# Side-chain swaps in a nanobody against a bacterial PilZ domain protein

The starting design is a nanobody (VHH) of 120 residues, set against a bacterial PilZ domain-containing protein so that all three of its complementarity-determining regions (CDRs) meet the target. Every structure and binding effect described here is a model prediction, not an experimental finding.

Target sequence: MGEMTQSLEISGVLVNENADSIPCKLVHVSEKGYLEIYTLDPVALGSRFQLVIQTPKIRTGLKVTSVRELGDSYHVEALPEESAMSIKAKIVEQKVRGFLK

Starting nanobody: DVQLVESGGGLVQAGGSLGLSCAASGTFGFPTRVGWYRQAPGKQREMVATSTNSGRTKYADSAKGRFTISRDNAKNTVYLQMNSLKPEDTAVYYCNYKVLRSSGEARDYWGQGTQVTVSS

A model of the two together, with the target as the first chain:
């Protein structure tokens, strides 16, 4: 079976060392190992954050590799320290549990 | 459609305390950022305090140590506790709810504002 290509809608925050908290939404996990994220605040190319998602529980470092402004929000691509496929597996597992309940 | 209603403003003596609340008439998706902003006559609206869905807070330098933002998700309500008030805190206070849609669109919702007046 091929890789899942459906859009995601997973709310989270990007947190840096200065305790800044940037609301974000994870919308895609690329088979090439990148995450696609929308953010409410600008992030700099090459910057590092902790991605924190509560459901499913995910906390991983990210390095920002692409940023595109969309007016009041930003499209961000980032490389996670935890493998993108592991992150995707956690999301899929959470979705299946919610469906079966 | 979402409506935000602020309450709790009024006249208070310098050194006093005042609690503001903002009730939302609906739910928003994640992530959300809620906040309090204020605008004094002839000045630009400025951030006072914000809180994310994860509970991370941020305060303007002028508010740190005196003001506390909190939220009650069950009541769809956000609060601002203001202590040690000063005349320079006199302003119209607005609550704000920012919603990031999965399309990437960000949308702001604002309340009507509540007047806070601090007399010396």
């Amino acid at each position: 079976m091929g890789e899942m290509t459906q859009s995601l809608e997973i709310s989270g925050v990007l947190v840096n060392e200065n305790a800044d908290s940037i609301p974000c939404k994870l919308v895609h996990v690329s088979e090439k190992g990148y995450l696609e994220i929308y953010t409410l605040d600008p992030v700099a190319l090459g910057s590092r954050f902790q991605l924190v998602i509560q459901t499913p529980k995910i906390r991983t470092g990210l390095k920002v590799t692409s940023v595109r402004e969309l007016g009041d929000s930003y499209h961000v691509e980032a490389l996670p320290e935890e493998s993108a496929m592991s992150i995707k597996a956690k999301i899929v597992e959470q979705k299946v549990r919610g469906f079966l309940k | 459609d979402v409506q935000l209603v602020e309450s709790g403003g009024g006249l208070v003596q310098a050194g006093g305390s005042l609690g503001l609340s903002c009730a939302a008439s609906g739910t928003f998706g994640f992530p959300t950022r809620v906040g309090w902003y204020r605008q004094a006559p002839g000045k630009q609206r400025e951030m006072v305090a914000t809180s994310t869905n994860s509970g991370r807070t941020k305060y303007a330098d002028s508010a740190k140590g005196r003001f506390t933002i909190s939220r009650d998700n069950a009541k769809n309500t956000v609060y601002l506790q203001m202590n040690s008030l000063k005349p320079e805190d006199t302003a119209v206070y607005y609550c704000n709810y920012k919603v990031l849609r999965s399309s990437g669109e960000a949308r702001d919702y604002w309340g009507q504002g509540t007047q806070v007046t601090v007399s010396s």

Numbering is sequential along each chain and follows no antibody scheme. In CDR1, the backbone of Phe30 hydrogen-bonds to the target's Ser11 and Lys25, Pro31 lies along the strand from Pro23 to Lys25, and Arg33 forms a salt bridge with Asp41. In CDR2, Ser54 and Arg56 reach the target's Val13, Val15 and Ser21. CDR3 spans the surface from the target's Glu9, across Tyr38 and Leu40, to Asp72 and Ser73. Each candidate is made from, and compared with, the best design so far, called the baseline.

## Proline 31 to asparagine and leucine 100 to valine

The binder's Pro31 rests against the target's Pro23, Cys24 and Lys25. Its Leu100 touches Cys24, Lys25, Tyr38, Thr39 and Leu40, with a backbone hydrogen bond to Lys25. The doubly swapped candidate is predicted to be better able to bind, and it becomes the baseline.

Asn31 hydrogen-bonds to the target's Ser11 and the backbone of Cys24, while Val100 keeps Cys24, Tyr38 and Leu40. The binder's Phe30 also gains contact with Gly12, Val13 and Val52. An amide offers hydrogen bonds that a proline ring cannot, which may help, but this candidate alone cannot divide the credit.

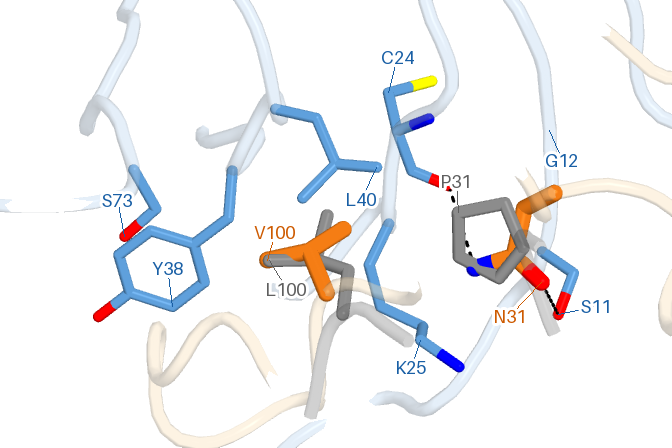
Proline 31 to asparagine and leucine 100 to valine near the target's Ser11, Cys24, Tyr38 and Leu40, with old side chains gray, new ones orange and target residues blue. These views use one predicted model apiece and draw its polar contacts as dashes; a bond that most other predictions lack is treated as absent in the text.

## Valine 100 to leucine and serine 103 to threonine

In CDR3, Val100 sits against the target's Cys24, Tyr38 and Leu40, and Ser103 grazes Tyr38. Together, these swaps lower predicted affinity, so the baseline stands.

Leu100 adds the target's Thr39, Thr103 remains peripheral, and the binder's Ser102 gains a hydrogen bond to Glu9. These added contacts do not explain the decline.

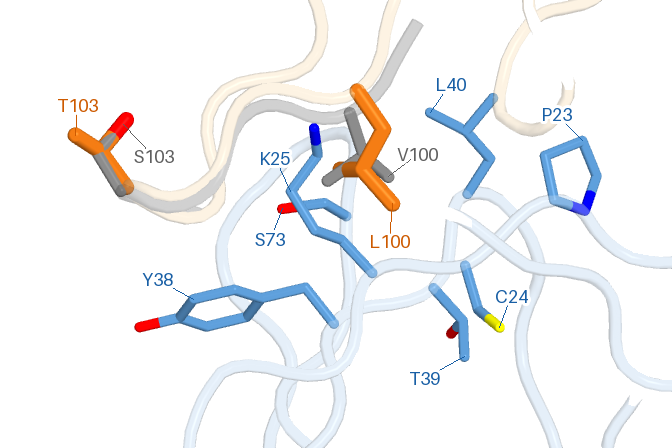
Valine 100 to leucine and serine 103 to threonine, with the target's Cys24, Tyr38, Thr39 and Leu40.

## Threonine 32 to tyrosine

Thr32 in CDR1 has only marginal contact with the target's Pro23. With tyrosine introduced, computed affinity falls, and the swap is dropped.

The ring comes no more into contact with Pro23. The binder's Asn53 gains a hydrogen bond to the target's Ser21, but Phe30 loses Val52. The extra bulk may shift CDR1 without finding a surface of its own.

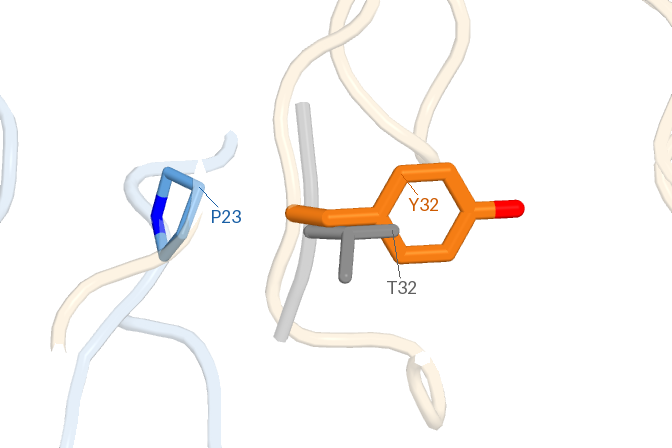
Threonine 32 to tyrosine beside the target's Pro23.

## Serine 102 to valine

Ser102 in CDR3 lies against the target's Glu9. With valine here, the candidate is predicted to rank far below the baseline as a binder and is discarded.

The complex can no longer be modelled with confidence, so no new contacts can be assigned. A branched side chain may be too wide for this spot.

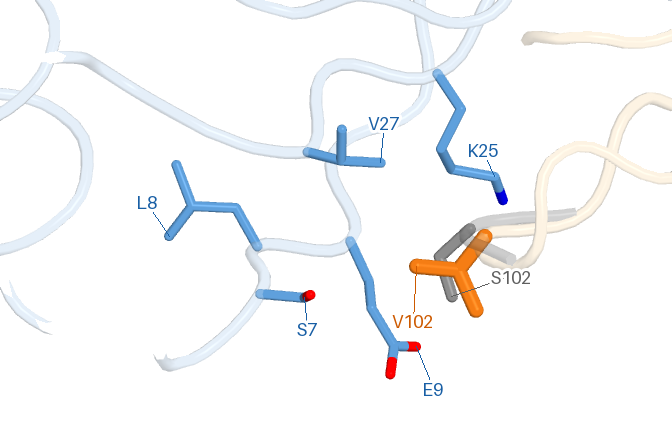
Serine 102 to valine near the target's Leu8, Glu9, Lys25 and Val27.

## Serine 54 to valine

In the baseline, Ser54 of CDR2 hydrogen-bonds to the target's Ser21. Given valine instead, the binder is expected to bind better, and this candidate becomes the baseline.

Val54 nestles among the target's Val13, Val15 and Val52. The binder's Arg56 gains contact with Val15 and a hydrogen bond to the Asp20 backbone, and Arg33 bonds to the Ser21 backbone. Covering a hydrophobic patch is probably worth more than the serine's hydrogen bond, for which water competes.

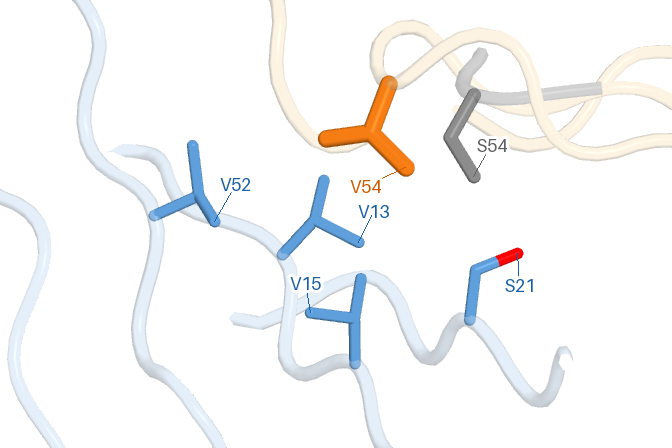
Serine 54 to valine among the target's Val13, Val15, Ser21 and Val52.

## Valine 100 to leucine

This time the binder's Val100, which contacts the target's Cys24, Tyr38 and Leu40, changes alone. The leucine variant is predicted to be less able to bind, so valine stays.

Leu100 additionally reaches the target's Lys25 and Thr39, yet touching more residues need not mean fitting better. The shorter valine may let the loop sit more comfortably, which would also be consistent with the earlier paired swap to leucine.

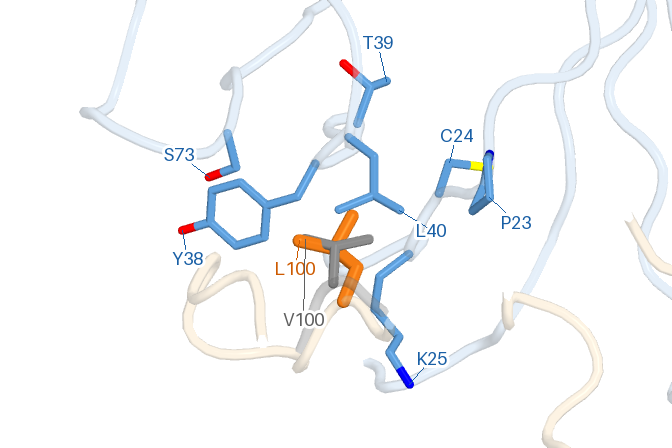
Valine 100 to leucine against the target's Cys24, Lys25, Tyr38, Thr39 and Leu40.

## Asparagine 31 to leucine

The binder's Asn31 hydrogen-bonds to the target's Ser11 and the Cys24 backbone. Leucine lowers predicted affinity sharply and is not kept.

No reliable binding arrangement emerges. Leucine is close to asparagine in size but has no polar side-chain atoms, so the loss of those hydrogen bonds is the likely cause.

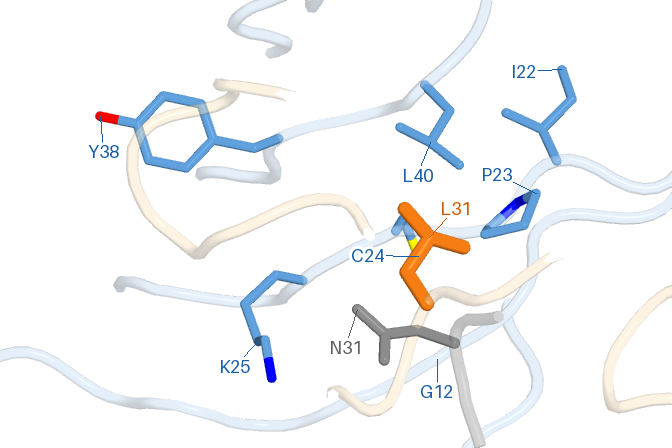
Asparagine 31 to leucine, laid onto the earlier design's pose near the target's Gly12, Pro23, Cys24 and Lys25.

## Arginine 33 to tryptophan

Arg33 in CDR1 lies against the target's Pro23, bonds to the Ser21 backbone and pairs with Asp41. With tryptophan introduced, modelled affinity falls steeply, and arginine is retained.

The binder's placement becomes uncertain. A rigid, neutral ring cannot form the salt bridge, and it may also fit poorly where a flexible chain lay.

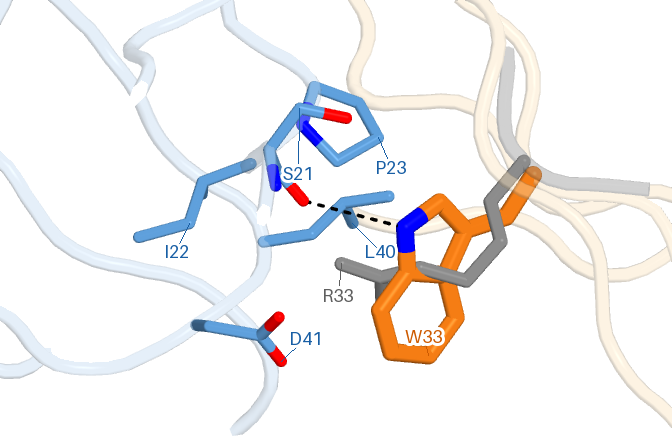
Arginine 33 to tryptophan near the target's Ser21, Pro23 and Asp41.

## Serine 102 to threonine and alanine 106 to methionine

In CDR3, Ser102 now touches both Glu9 and Lys25 of the target, and Ala106 touches Asp72. With both swaps, the candidate's predicted binding ranks far below the baseline's, and neither is kept.

There is no trustworthy complex to inspect. Threonine is branched like the valine tried earlier, and methionine is much longer than alanine, so either could crowd the interface.

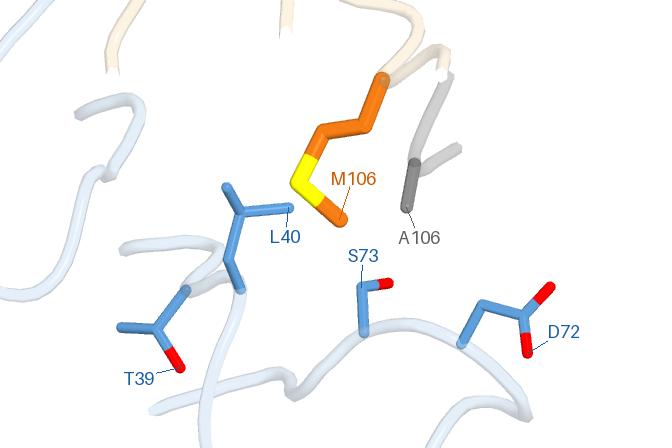
Alanine 106 to methionine, laid onto the earlier design's pose near the target's Leu40, Asp72 and Ser73.

## Arginine 33 to isoleucine and serine 102 to glutamate

The binder's Arg33 meets the target's Ser21, Pro23 and Asp41, while Ser102 adjoins Glu9 and Lys25. Given both swaps, the binder is expected to bind far worse, and the baseline is unchanged.

Its position on the target is left unresolved. Isoleucine cannot form the salt bridge, and glutamate brings bulk and negative charge near the target's Glu9. Either could be responsible.

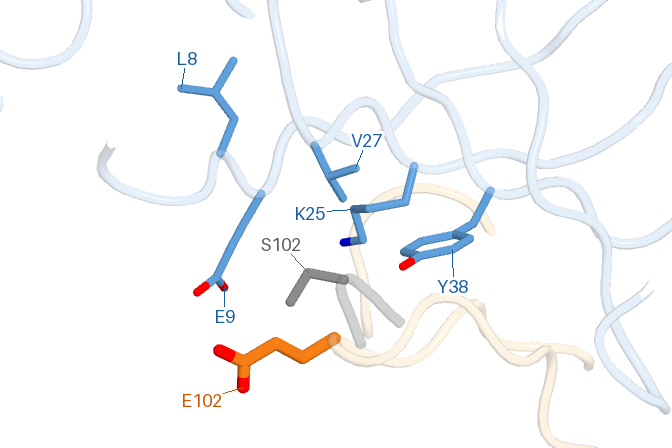
Serine 102 to glutamate, laid onto the earlier design's pose near the target's Glu9, Lys25 and Tyr38.

## Serine 102 to alanine

This swap removes the hydroxyl from the binder's Ser102, beside the target's Glu9 and Lys25. The variant is predicted to be about as able to bind as the baseline, which keeps its serine.

Ala102 retains Glu9 but no longer touches Lys25. The hydroxyl thus seems dispensable, suggesting that small size is what matters.

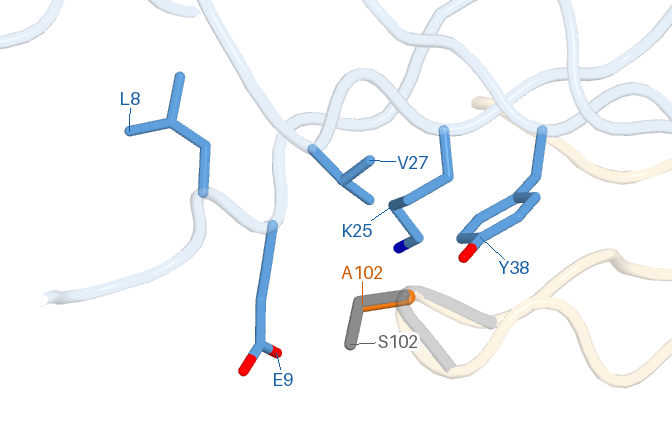
Serine 102 to alanine beside the target's Glu9, Lys25 and Val27.

## Serine 102 to isoleucine

The same binder serine, next to the target's Glu9 and Lys25, now gives way to a larger hydrophobic residue. The swap greatly lowers computed affinity and is set aside.

Ile102 still touches both residues, but in CDR2, Arg56 loses the target's Val15 and its bond to the Asp20 backbone. Bulk in CDR3 may tilt the whole binder and loosen distant contacts.

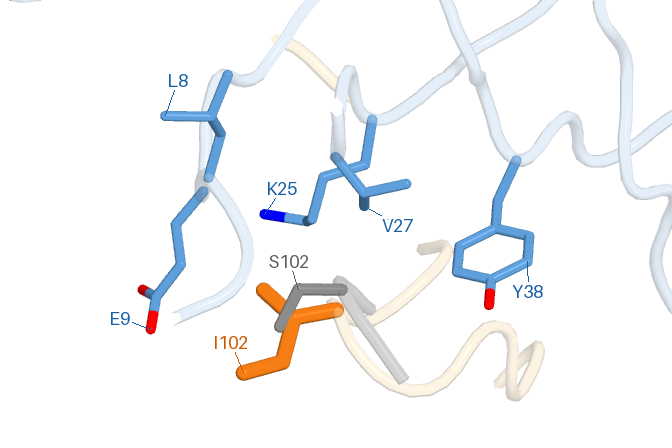
Serine 102 to isoleucine with the target's Glu9, Lys25, Val27 and Tyr38.

## Serine 102 to asparagine

Here the binder's Ser102 is exchanged for a larger polar residue at its site by the target's Glu9 and Lys25. With asparagine introduced, predicted affinity drops heavily, so serine remains.

Modelling yields no dependable complex. Since polar and hydrophobic enlargements fare alike, limited space is the simplest inference.

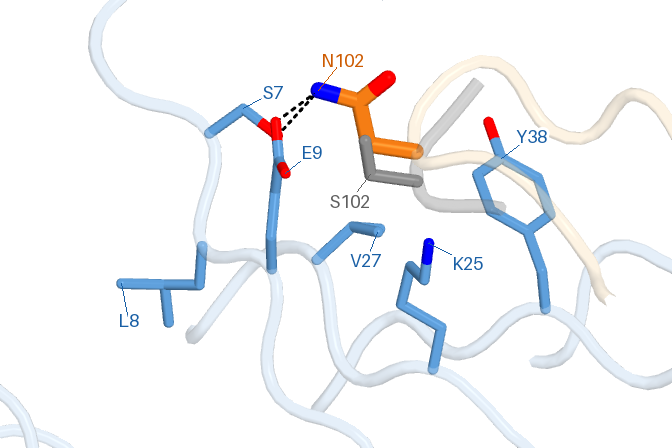
Serine 102 to asparagine near the target's Leu8, Glu9, Lys25 and Tyr38.

## Arginine 101 to leucine

Arg101 in CDR3 only brushes the target's Lys25 and Tyr38. With leucine, the candidate is predicted to rank above the baseline as a binder, and it takes that place.

Leu101 is equally peripheral, and the binder's Arg33 loses its bond to the Ser21 backbone, so the contacts do not explain the gain. Removing a positive charge near the target's Lys25 may help.

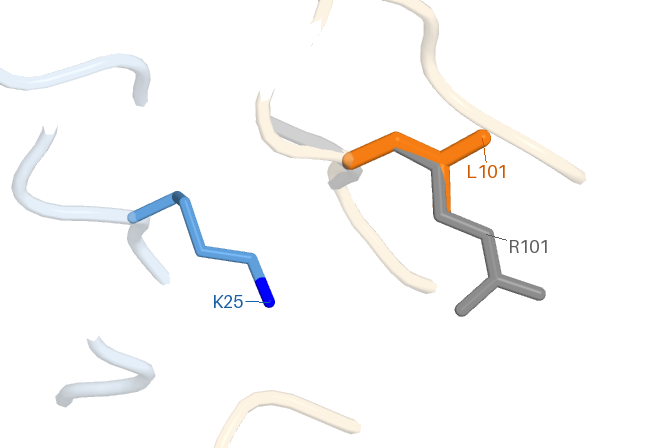
Arginine 101 to leucine near the target's Lys25.

## Serine 103 to threonine

The binder's Ser103, which skims the target's Tyr38, now changes alone. Given threonine, the binder is expected to bind much as before, and the baseline stands.

Thr103 also skims Tyr38, while the binder's Lys58 loses a salt bridge with Asp20. The added methyl seems to matter little, which points to Leu100 as the likelier problem when the two were paired.

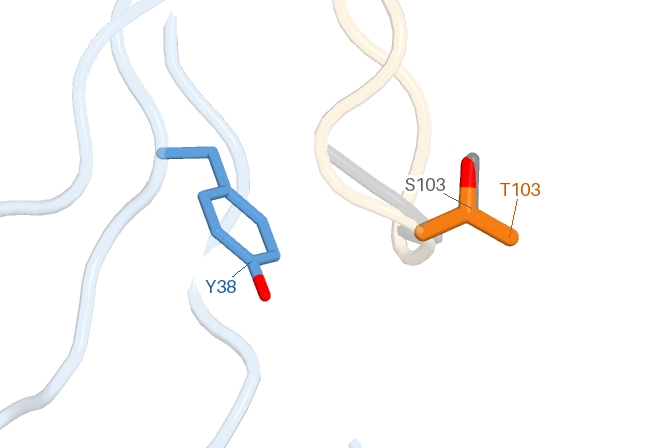
Serine 103 to threonine beside the target's Tyr38.

## Lysine 98 to arginine

Lys98 in CDR3 leans on the target's Leu40. The arginine variant is predicted to be roughly as able to bind, and lysine is kept.

Arg98 preserves that contact and adds a hydrogen bond to the target's Asp72 backbone. Such a bond may merely replace one to water.

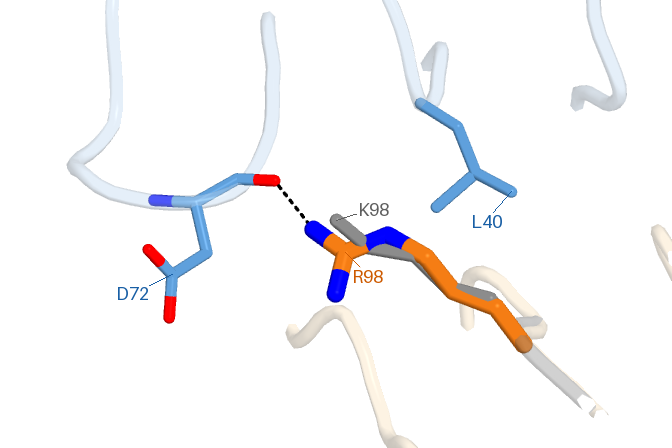
Lysine 98 to arginine with the target's Leu40 and Asp72.

## Asparagine 31 to proline

This swap restores the starting residue in place of the binder's Asn31, which touches the target's Pro23 and bonds to Ser11 and the Cys24 backbone. It lowers predicted affinity severely, so asparagine stays.

The binder cannot be placed with any assurance. Like leucine, proline lacks the amide, supporting the inference that those hydrogen bonds anchor CDR1. The starting design accommodates proline, but with different residues at positions 54, 100 and 101.

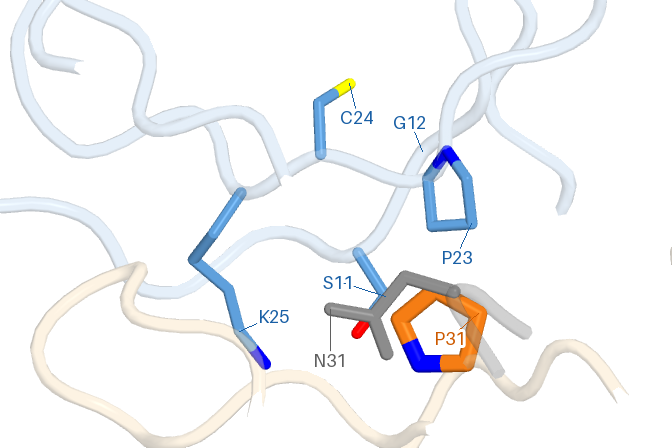
Asparagine 31 to proline, laid onto the earlier design's pose near the target's Ser11, Pro23, Cys24 and Lys25.

## The resulting design

The best design carries proline 31 to asparagine, serine 54 to valine, leucine 100 to valine and arginine 101 to leucine. It is predicted to bind far better than the start, and its interface is modelled with confidence.

Final nanobody: DVQLVESGGGLVQAGGSLGLSCAASGTFGFNTRVGWYRQAPGKQREMVATSTNVGRTKYADSAKGRFTISRDNAKNTVYLQMNSLKPEDTAVYYCNYKVVLSSGEARDYWGQGTQVTVSS

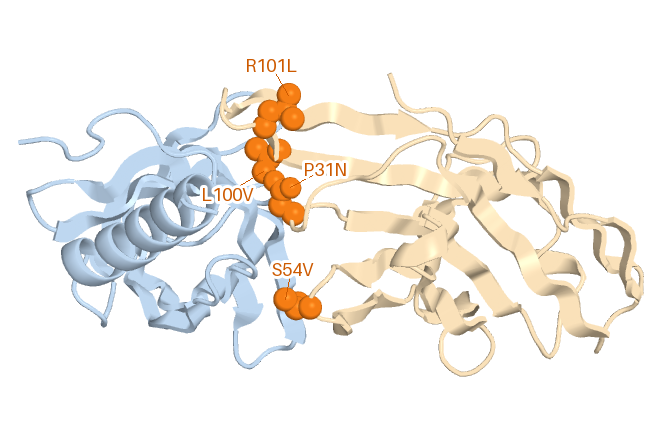
The whole final complex, with the target pale blue, the binder pale orange and side chains that differ from the start as orange spheres.

## What the target wants from a binder

The predictions favor polar anchors flanked by compact hydrophobic contacts. The anchors are the binder's Asn31, bonding to the target's Ser11 and Cys24 backbone, and Arg33, pairing with Asp41. Valine suits binder position 54, against the target's Val13, Val15 and Val52, and position 100, against Cys24, Tyr38 and Leu40. The binder's Phe30, Thr52 and Arg56 extend the interface, though none is varied here.

Binder position 102, beside the target's Glu9 and Lys25, appears to need serine or alanine. Leucine is preferred to arginine at 101, while conservative swaps at 98 and 103 make little difference. The predictions argue against anything larger than serine at 102, tyrosine at 32, leucine at 100, and hydrophobic replacements for the anchors at 31 and 33.